Mutations in a minibinder against a VRR-NUC domain-containing protein

The target was a VRR-NUC domain-containing protein.

Target sequence: MMSEKAFENKIKKFLKEKGCYFLKYNPEYFGIKGTPDLLICCNGYFLGIEVKRETGKPSKLQLKKIEEIKNAGGIAMVLYPSGFEKFKKLIEELWNE

Starting binder sequence: PVLTEAQVERALNRRAARLGGVRVRVELKSSTEDSVAVIITFTYGDIEIEFKFGADWDPDDPADIVLRIIVLYHMNQFKSRLRRILAAR

All structures were computer models, and all effects on binding were predicted from them rather than measured.

1. The first mutant was p.Val38Tyr + p.Tyr73Met + p.Ser80Asn. In binder helix 2, Tyr73 had hydrogen-bonded to target Thr35 and rested against Leu39 and Phe46, while Ser80 bonded to the target's Glu68 backbone. Val38, in strand 2, grazed target Phe30. The mutant was predicted to bind less tightly, so the starting design remained the current lead. Both hydrogen bonds disappeared and Tyr38 added little, which may explain the combined result.

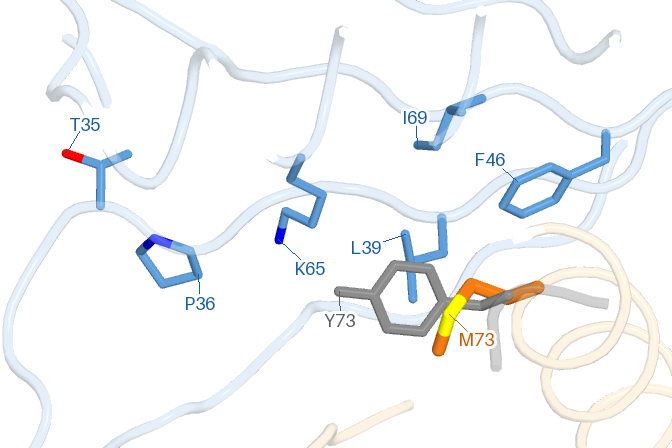
Mutation p.Tyr73Met, with the old side chain gray, the new one orange, and target residues including Thr35, Leu39 and Phe46 blue. Only one of the repeated predictions is pictured each time, with dashes for its possible hydrogen bonds; some don't hold up in repeat predictions, and the text doesn't count them.

2. The mutant p.Ala37Leu + p.Ala55Ile + p.Ile65Arg altered two strand alanines and a helix residue. Ala37 had touched target Tyr29 and Phe30, Ala55 target Leu23, and Ile65 target Tyr21. Incorporating all three was expected to reduce affinity sharply. No reliable model of the complex emerged, so crowding by the larger side chains was only a conjecture.

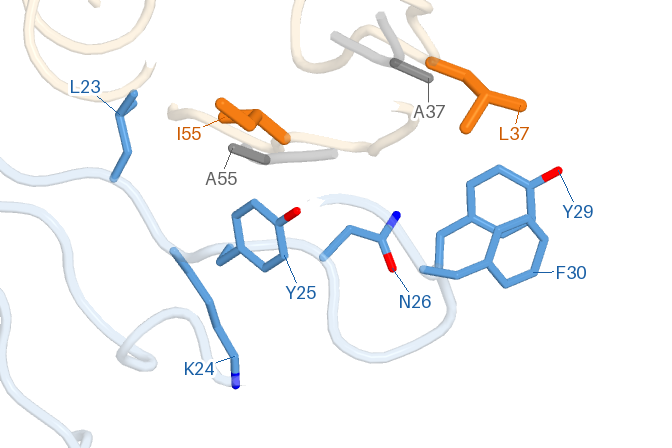
Mutations p.Ala55Ile + p.Ala37Leu near target Leu23, Tyr29 and Phe30.

3. Mutation p.Ile69Asn replaced a helix 2 residue nestled among target Tyr21, Phe22, Leu23, Leu39 and Cys41. Scoring suggested poorer binding. Asparagine hydrogen-bonded to the target's Leu39 backbone but no longer reached Phe22 or Cys41, and neighboring packing loosened. A polar amide probably suited this hydrophobic pocket poorly.

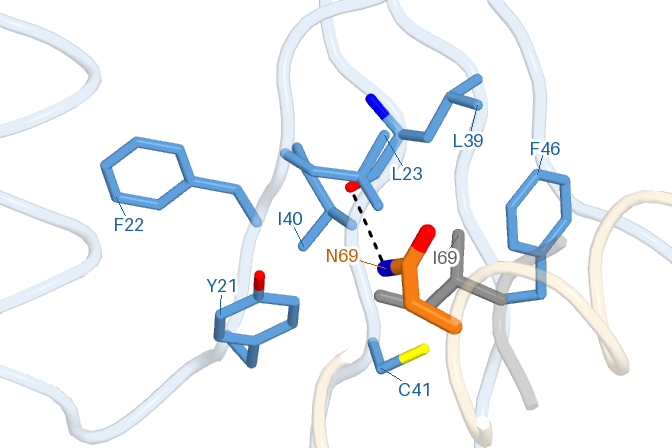
Mutation p.Ile69Asn among target Tyr21, Leu23, Leu39 and Cys41.

4. Mutation p.Trp57Glu changed a loop residue that had lain against target Leu23. Owing to it, the modelled complex weakened. Glutamate scarcely reached the leucine, suggesting that a charged group could not replace the ring's nonpolar cover.

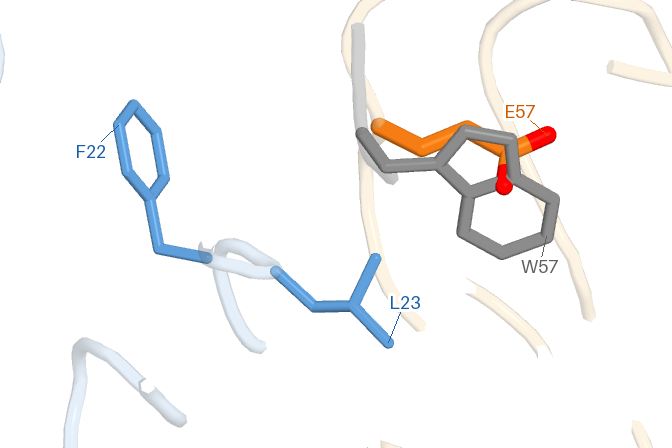
Mutation p.Trp57Glu beside target Phe22 and Leu23.

5. The next change was p.Gln77Val, at a helix 2 residue hydrogen-bonded to target Glu68. The predicted outcome was a large improvement, and this mutant became the current lead. Valine only brushed target Glu68 and Ile69, while binder Arg83 gained a hydrogen bond to the target's Asn71 backbone. These contacts did not readily explain so large a gain.

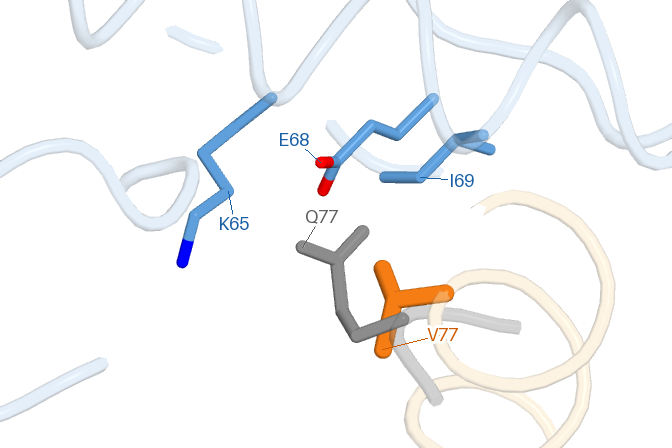
Mutation p.Gln77Val facing target Lys65, Glu68 and Ile69.

6. Mutation p.Leu72Asp replaced a helix 2 leucine that had touched target Phe46. Introducing it increased the computed affinity, and it was carried forward. Aspartate still met Phe46, while binder Arg68 gained a hydrogen bond to the target's Gly44 backbone and binder Ser35 one to target Tyr29. The carboxylate may have favored the local helix arrangement, though its own contact offered no explanation.

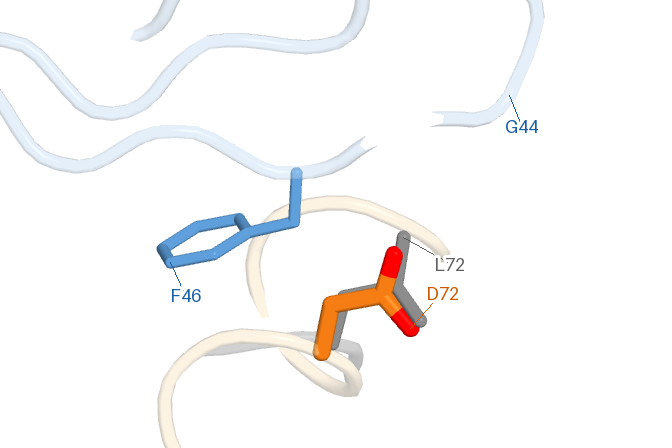
Mutation p.Leu72Asp beside target Gly44 and Phe46.

7. In p.Trp57Tyr + p.Asp61Thr + p.Arg81Asn, the two loop residues had touched target Leu23 and Tyr21, respectively. Helical Arg81 had formed a salt bridge with target Glu68 but lay near the positive Lys65. The mutant was predicted to bind more tightly and became the current lead. Tyr57 and Thr61 preserved the loop contacts, Asn81 grazed target Glu68, and binder Lys79 reached target Ala72. Relief of charge repulsion may have helped, but no mutation was tested alone.

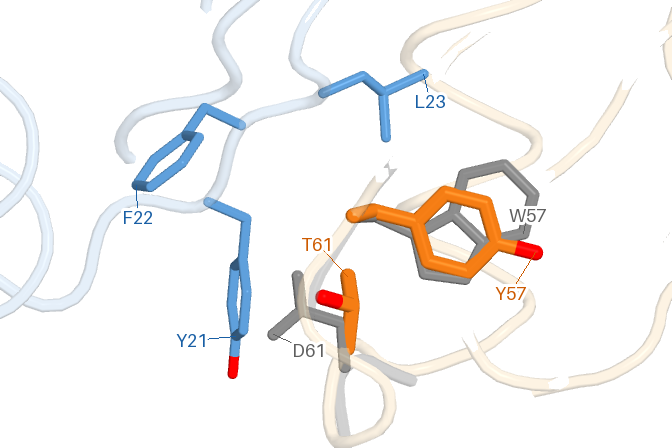
Mutations p.Trp57Tyr + p.Asp61Thr along target Tyr21, Phe22 and Leu23.

8. Mutation p.Asn76Arg lengthened a helix 2 side chain that had met target Ile69 and Ala72. Incorporating it was expected to leave affinity about the same, and it was not kept. Arginine also reached target Phe46 and Gly74, but binder Lys79 lost its contact with target Ala72, perhaps offsetting the gain.

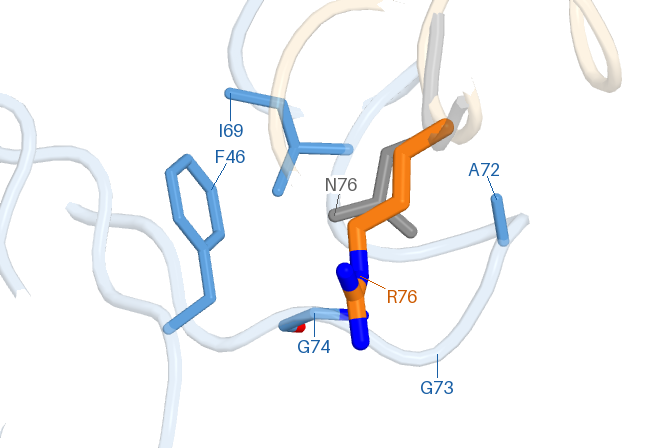
Mutation p.Asn76Arg near target Phe46, Ile69, Ala72 and Gly74.

9. Mutation p.Arg83His replaced the helix 2 arginine bonded to the target's Asn71 backbone. Scoring suggested essentially unchanged binding, and the current lead stood. Histidine made no lasting target contact, implying that the hydrogen bond had contributed little.

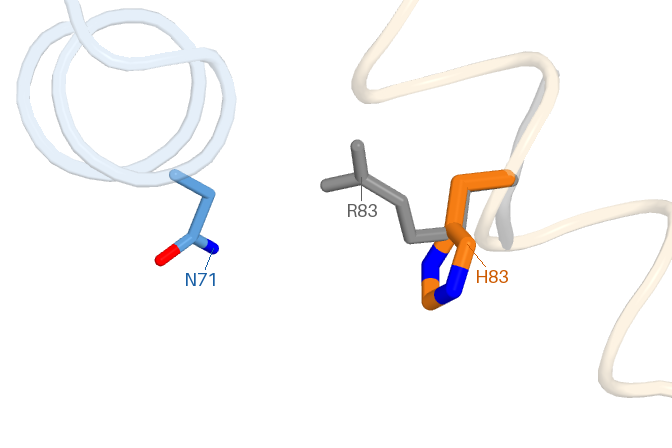
Mutation p.Arg83His beside target Asn71.

10. Mutation p.Asp56Met fell in strand 3, where aspartate had paired backbone to backbone with target Lys24 and hydrogen-bonded to Asn26 and Tyr29. With this mutation, the modelled complex weakened greatly. Methionine retained the backbone pairing and touched target Asn26, but the other hydrogen bonds vanished. The site apparently needed a short, polar acceptor.

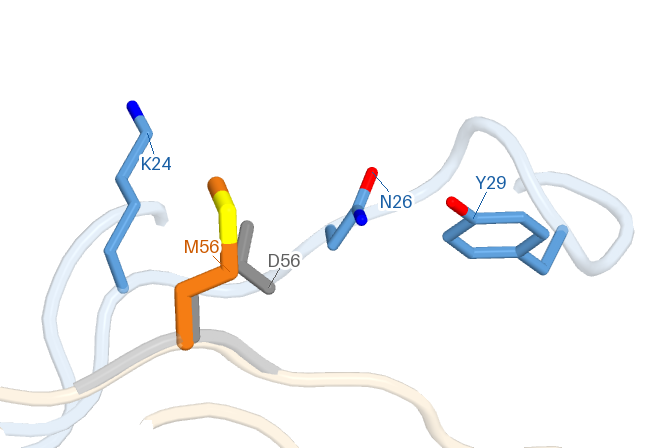
Mutation p.Asp56Met with target Lys24, Asn26 and Tyr29.

11. The change p.Lys52Ser shortened a strand 3 residue that had rested on target Phe30. The predicted outcome was no appreciable change, and lysine was retained. Serine still touched the ring, so neither length nor charge seemed essential. Binder Asp56 lost its bond to target Tyr29, hinting that its bond to Asn26 mattered more.

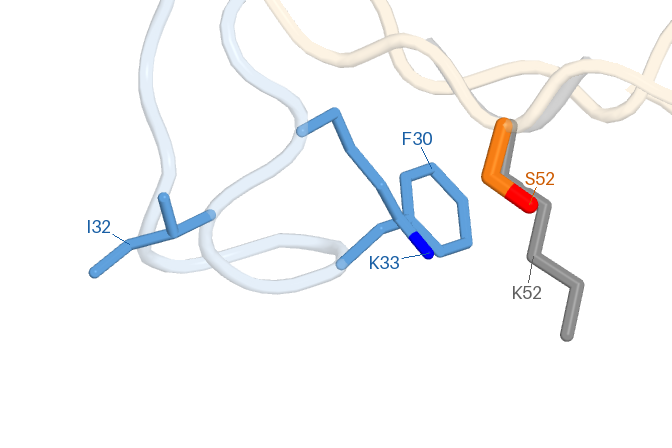
Mutation p.Lys52Ser near target Phe30, Ile32 and Lys33.

12. Mutation p.Ile69Phe enlarged the binder residue seated against target Phe22, Leu23, Leu39, Ile40 and Cys41. Introducing it greatly decreased the computed affinity. The ring also reached target Tyr21 and Phe46, but binder Phe53 and Val66 lost contact with target Leu23, and binder Tyr73 lost its bond to target Thr35. Its bulk probably displaced these neighbors.

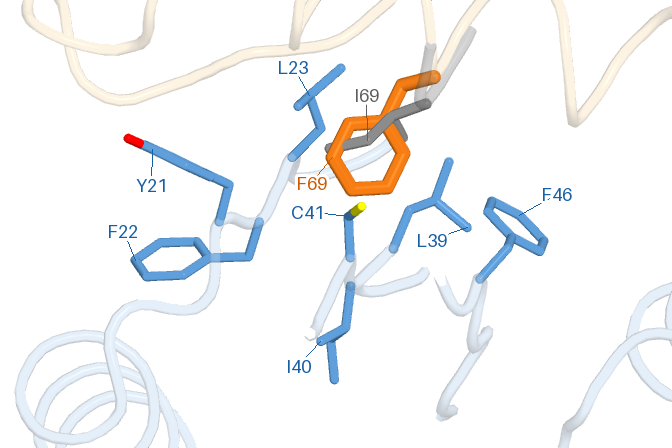
Mutation p.Ile69Phe among target Tyr21, Leu23, Leu39 and Phe46.

13. Mutation p.Arg68His altered a helix 2 residue that had leaned on target Gly44 and bonded to its backbone. The mutant was predicted to bind about as tightly and was not adopted. Histidine kept the hydrogen bond without the packing, which therefore seemed dispensable.

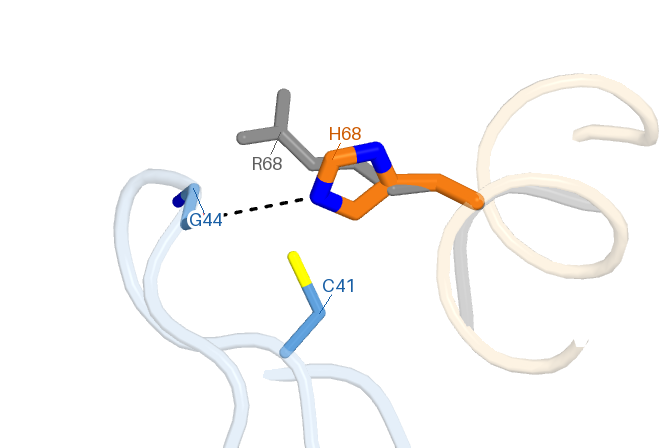
Mutation p.Arg68His beside target Cys41 and Gly44.

14. The mutant p.Ile65Leu + p.Ile69Glu + p.Asn76Leu changed helix 2 residues that had touched, respectively, target Tyr21, the hydrophobic pocket, and target Ile69 and Ala72. Incorporating them was expected to reduce affinity severely. Leu65 kept its contact, Leu76 met target Phe46, Ala72 and Gly74, and Glu69 bonded to the target's Cys41 backbone while losing Phe22 and Leu39. Burying a charge was a likely cost, although it was not isolated.

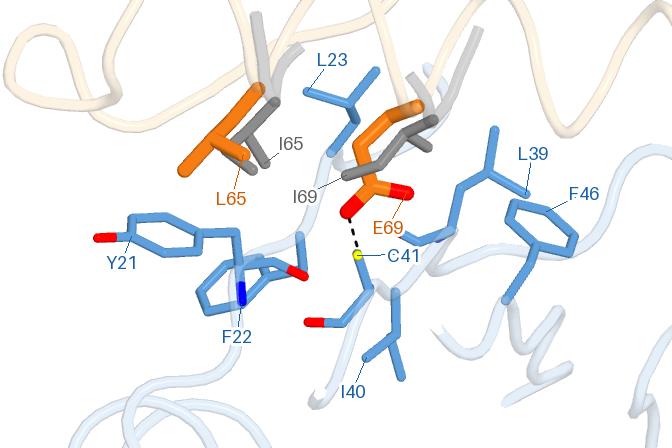
Mutations p.Ile69Glu + p.Ile65Leu near target Tyr21, Leu23 and Cys41.

15. Mutation p.Arg68Ser shortened the side chain that had reached target Gly44. Scoring suggested much the same binding, and the current lead stood. Serine lost the hydrogen bond and merely grazed target Cys41, indicating that this bond, too, was probably optional.

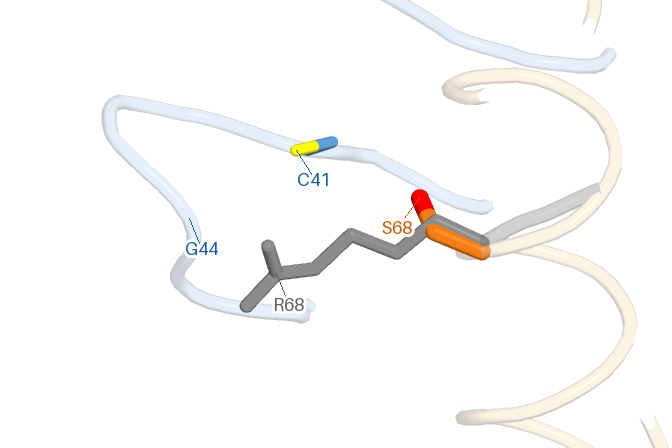
Mutation p.Arg68Ser beside target Cys41 and Gly44.

16. Mutation p.Pro62Phe replaced a loop proline that had lain against target Tyr21. Owing to it, the complex was predicted to weaken greatly. The binder could not be placed reliably, leaving no contacts to interpret. Proline's rigidity may have shaped the loop, or phenylalanine may have been too large.

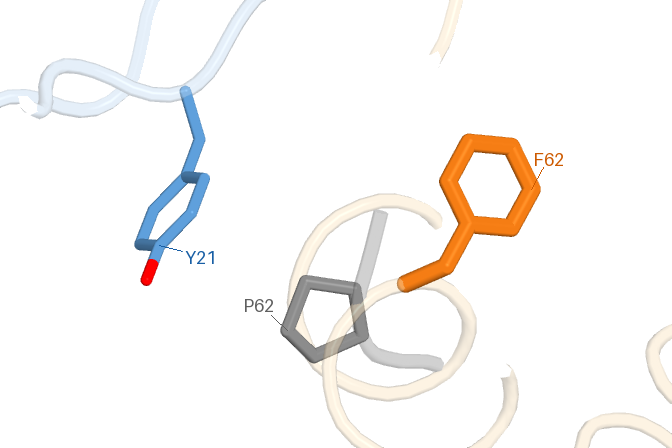
Mutation p.Pro62Phe beside target Tyr21.

17. Next came p.Gly54Trp + p.Ala55Val + p.Val77Asn. In strand 3, Gly54 had paired with the target's Asn26 backbone and Ala55 touched target Leu23, while helical Val77 brushed target Lys65, Glu68 and Ile69. The predicted outcome was a decline. Trp54 kept the pairing and reached target Glu28, Val55 added target Tyr25, and Asn77 met target Ile32 and bonded to Lys65. However, binder Lys29 and Ala37 lost their contacts with the target's Tyr29–Phe30 patch, suggesting that the new contacts came at the price of a shifted fit.

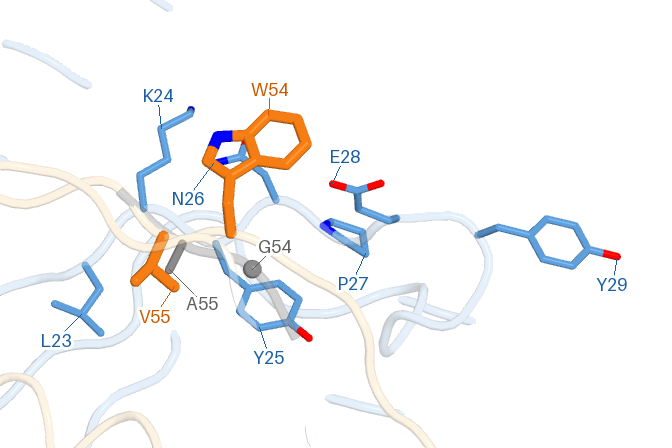
Mutations p.Gly54Trp + p.Ala55Val along target Leu23, Tyr25, Asn26 and Glu28.

18. In p.Tyr57Phe + p.Ile69Phe + p.Tyr73Glu, Tyr57 had covered target Leu23 and binder Ile69 had filled the pocket. Tyr73 had bonded to target Thr35 amid target Leu39, Phe46, Lys65 and Ile69. Introducing the three greatly decreased the computed affinity. Phe57 kept its contact and Phe69 added target Phe46, while Glu73 exchanged the tyrosine's contacts for a salt bridge with target Lys65. Since p.Ile69Phe alone had been very damaging, the others' share was uncertain.

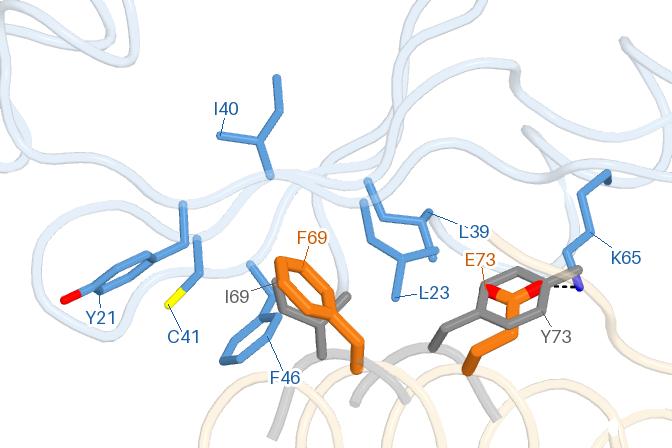
Mutations p.Ile69Phe + p.Tyr73Glu near target Leu23, Leu39, Phe46 and Lys65.

The best design was mutant 7, which carried p.Trp57Tyr + p.Asp61Thr + p.Leu72Asp + p.Gln77Val + p.Arg81Asn and was predicted to bind far better than the starting binder.

Final binder sequence: PVLTEAQVERALNRRAARLGGVRVRVELKSSTEDSVAVIITFTYGDIEIEFKFGADYDPDTPADIVLRIIVDYHMNVFKSNLRRILAAR

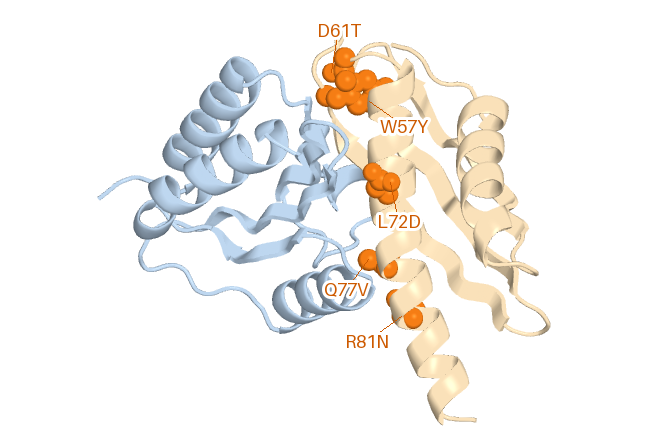
The final complex, with the target pale blue, the binder pale orange, and side chains differing from the start as orange spheres.

Overall, the predictions favored a binder that paired a strand with the target's Lys24 and Asn26 backbone and laid a helix across target Leu23, Leu39 and Phe46. On the binder's strand, they favored a hydrogen-bonding Asp56 and, less certainly, small residues at 54, 55 and nearby 37. The loop fared best with an aromatic residue at 57 and proline at 62. On the helix, isoleucine at 69 was preferred to both polar and bulkier replacements, and Tyr73 appeared worth keeping, though it was changed only in combinations.

The models also favored valine over glutamine at binder position 77, aspartate over leucine at 72, and possibly a neutral residue at 81 near target Lys65. Binder positions 52, 68, 76 and 83 tolerated the replacements tried. The changes to avoid were those that disturbed the hydrophobic pocket, stripped the polar bonds from position 56, or added bulk at the expense of neighboring contacts.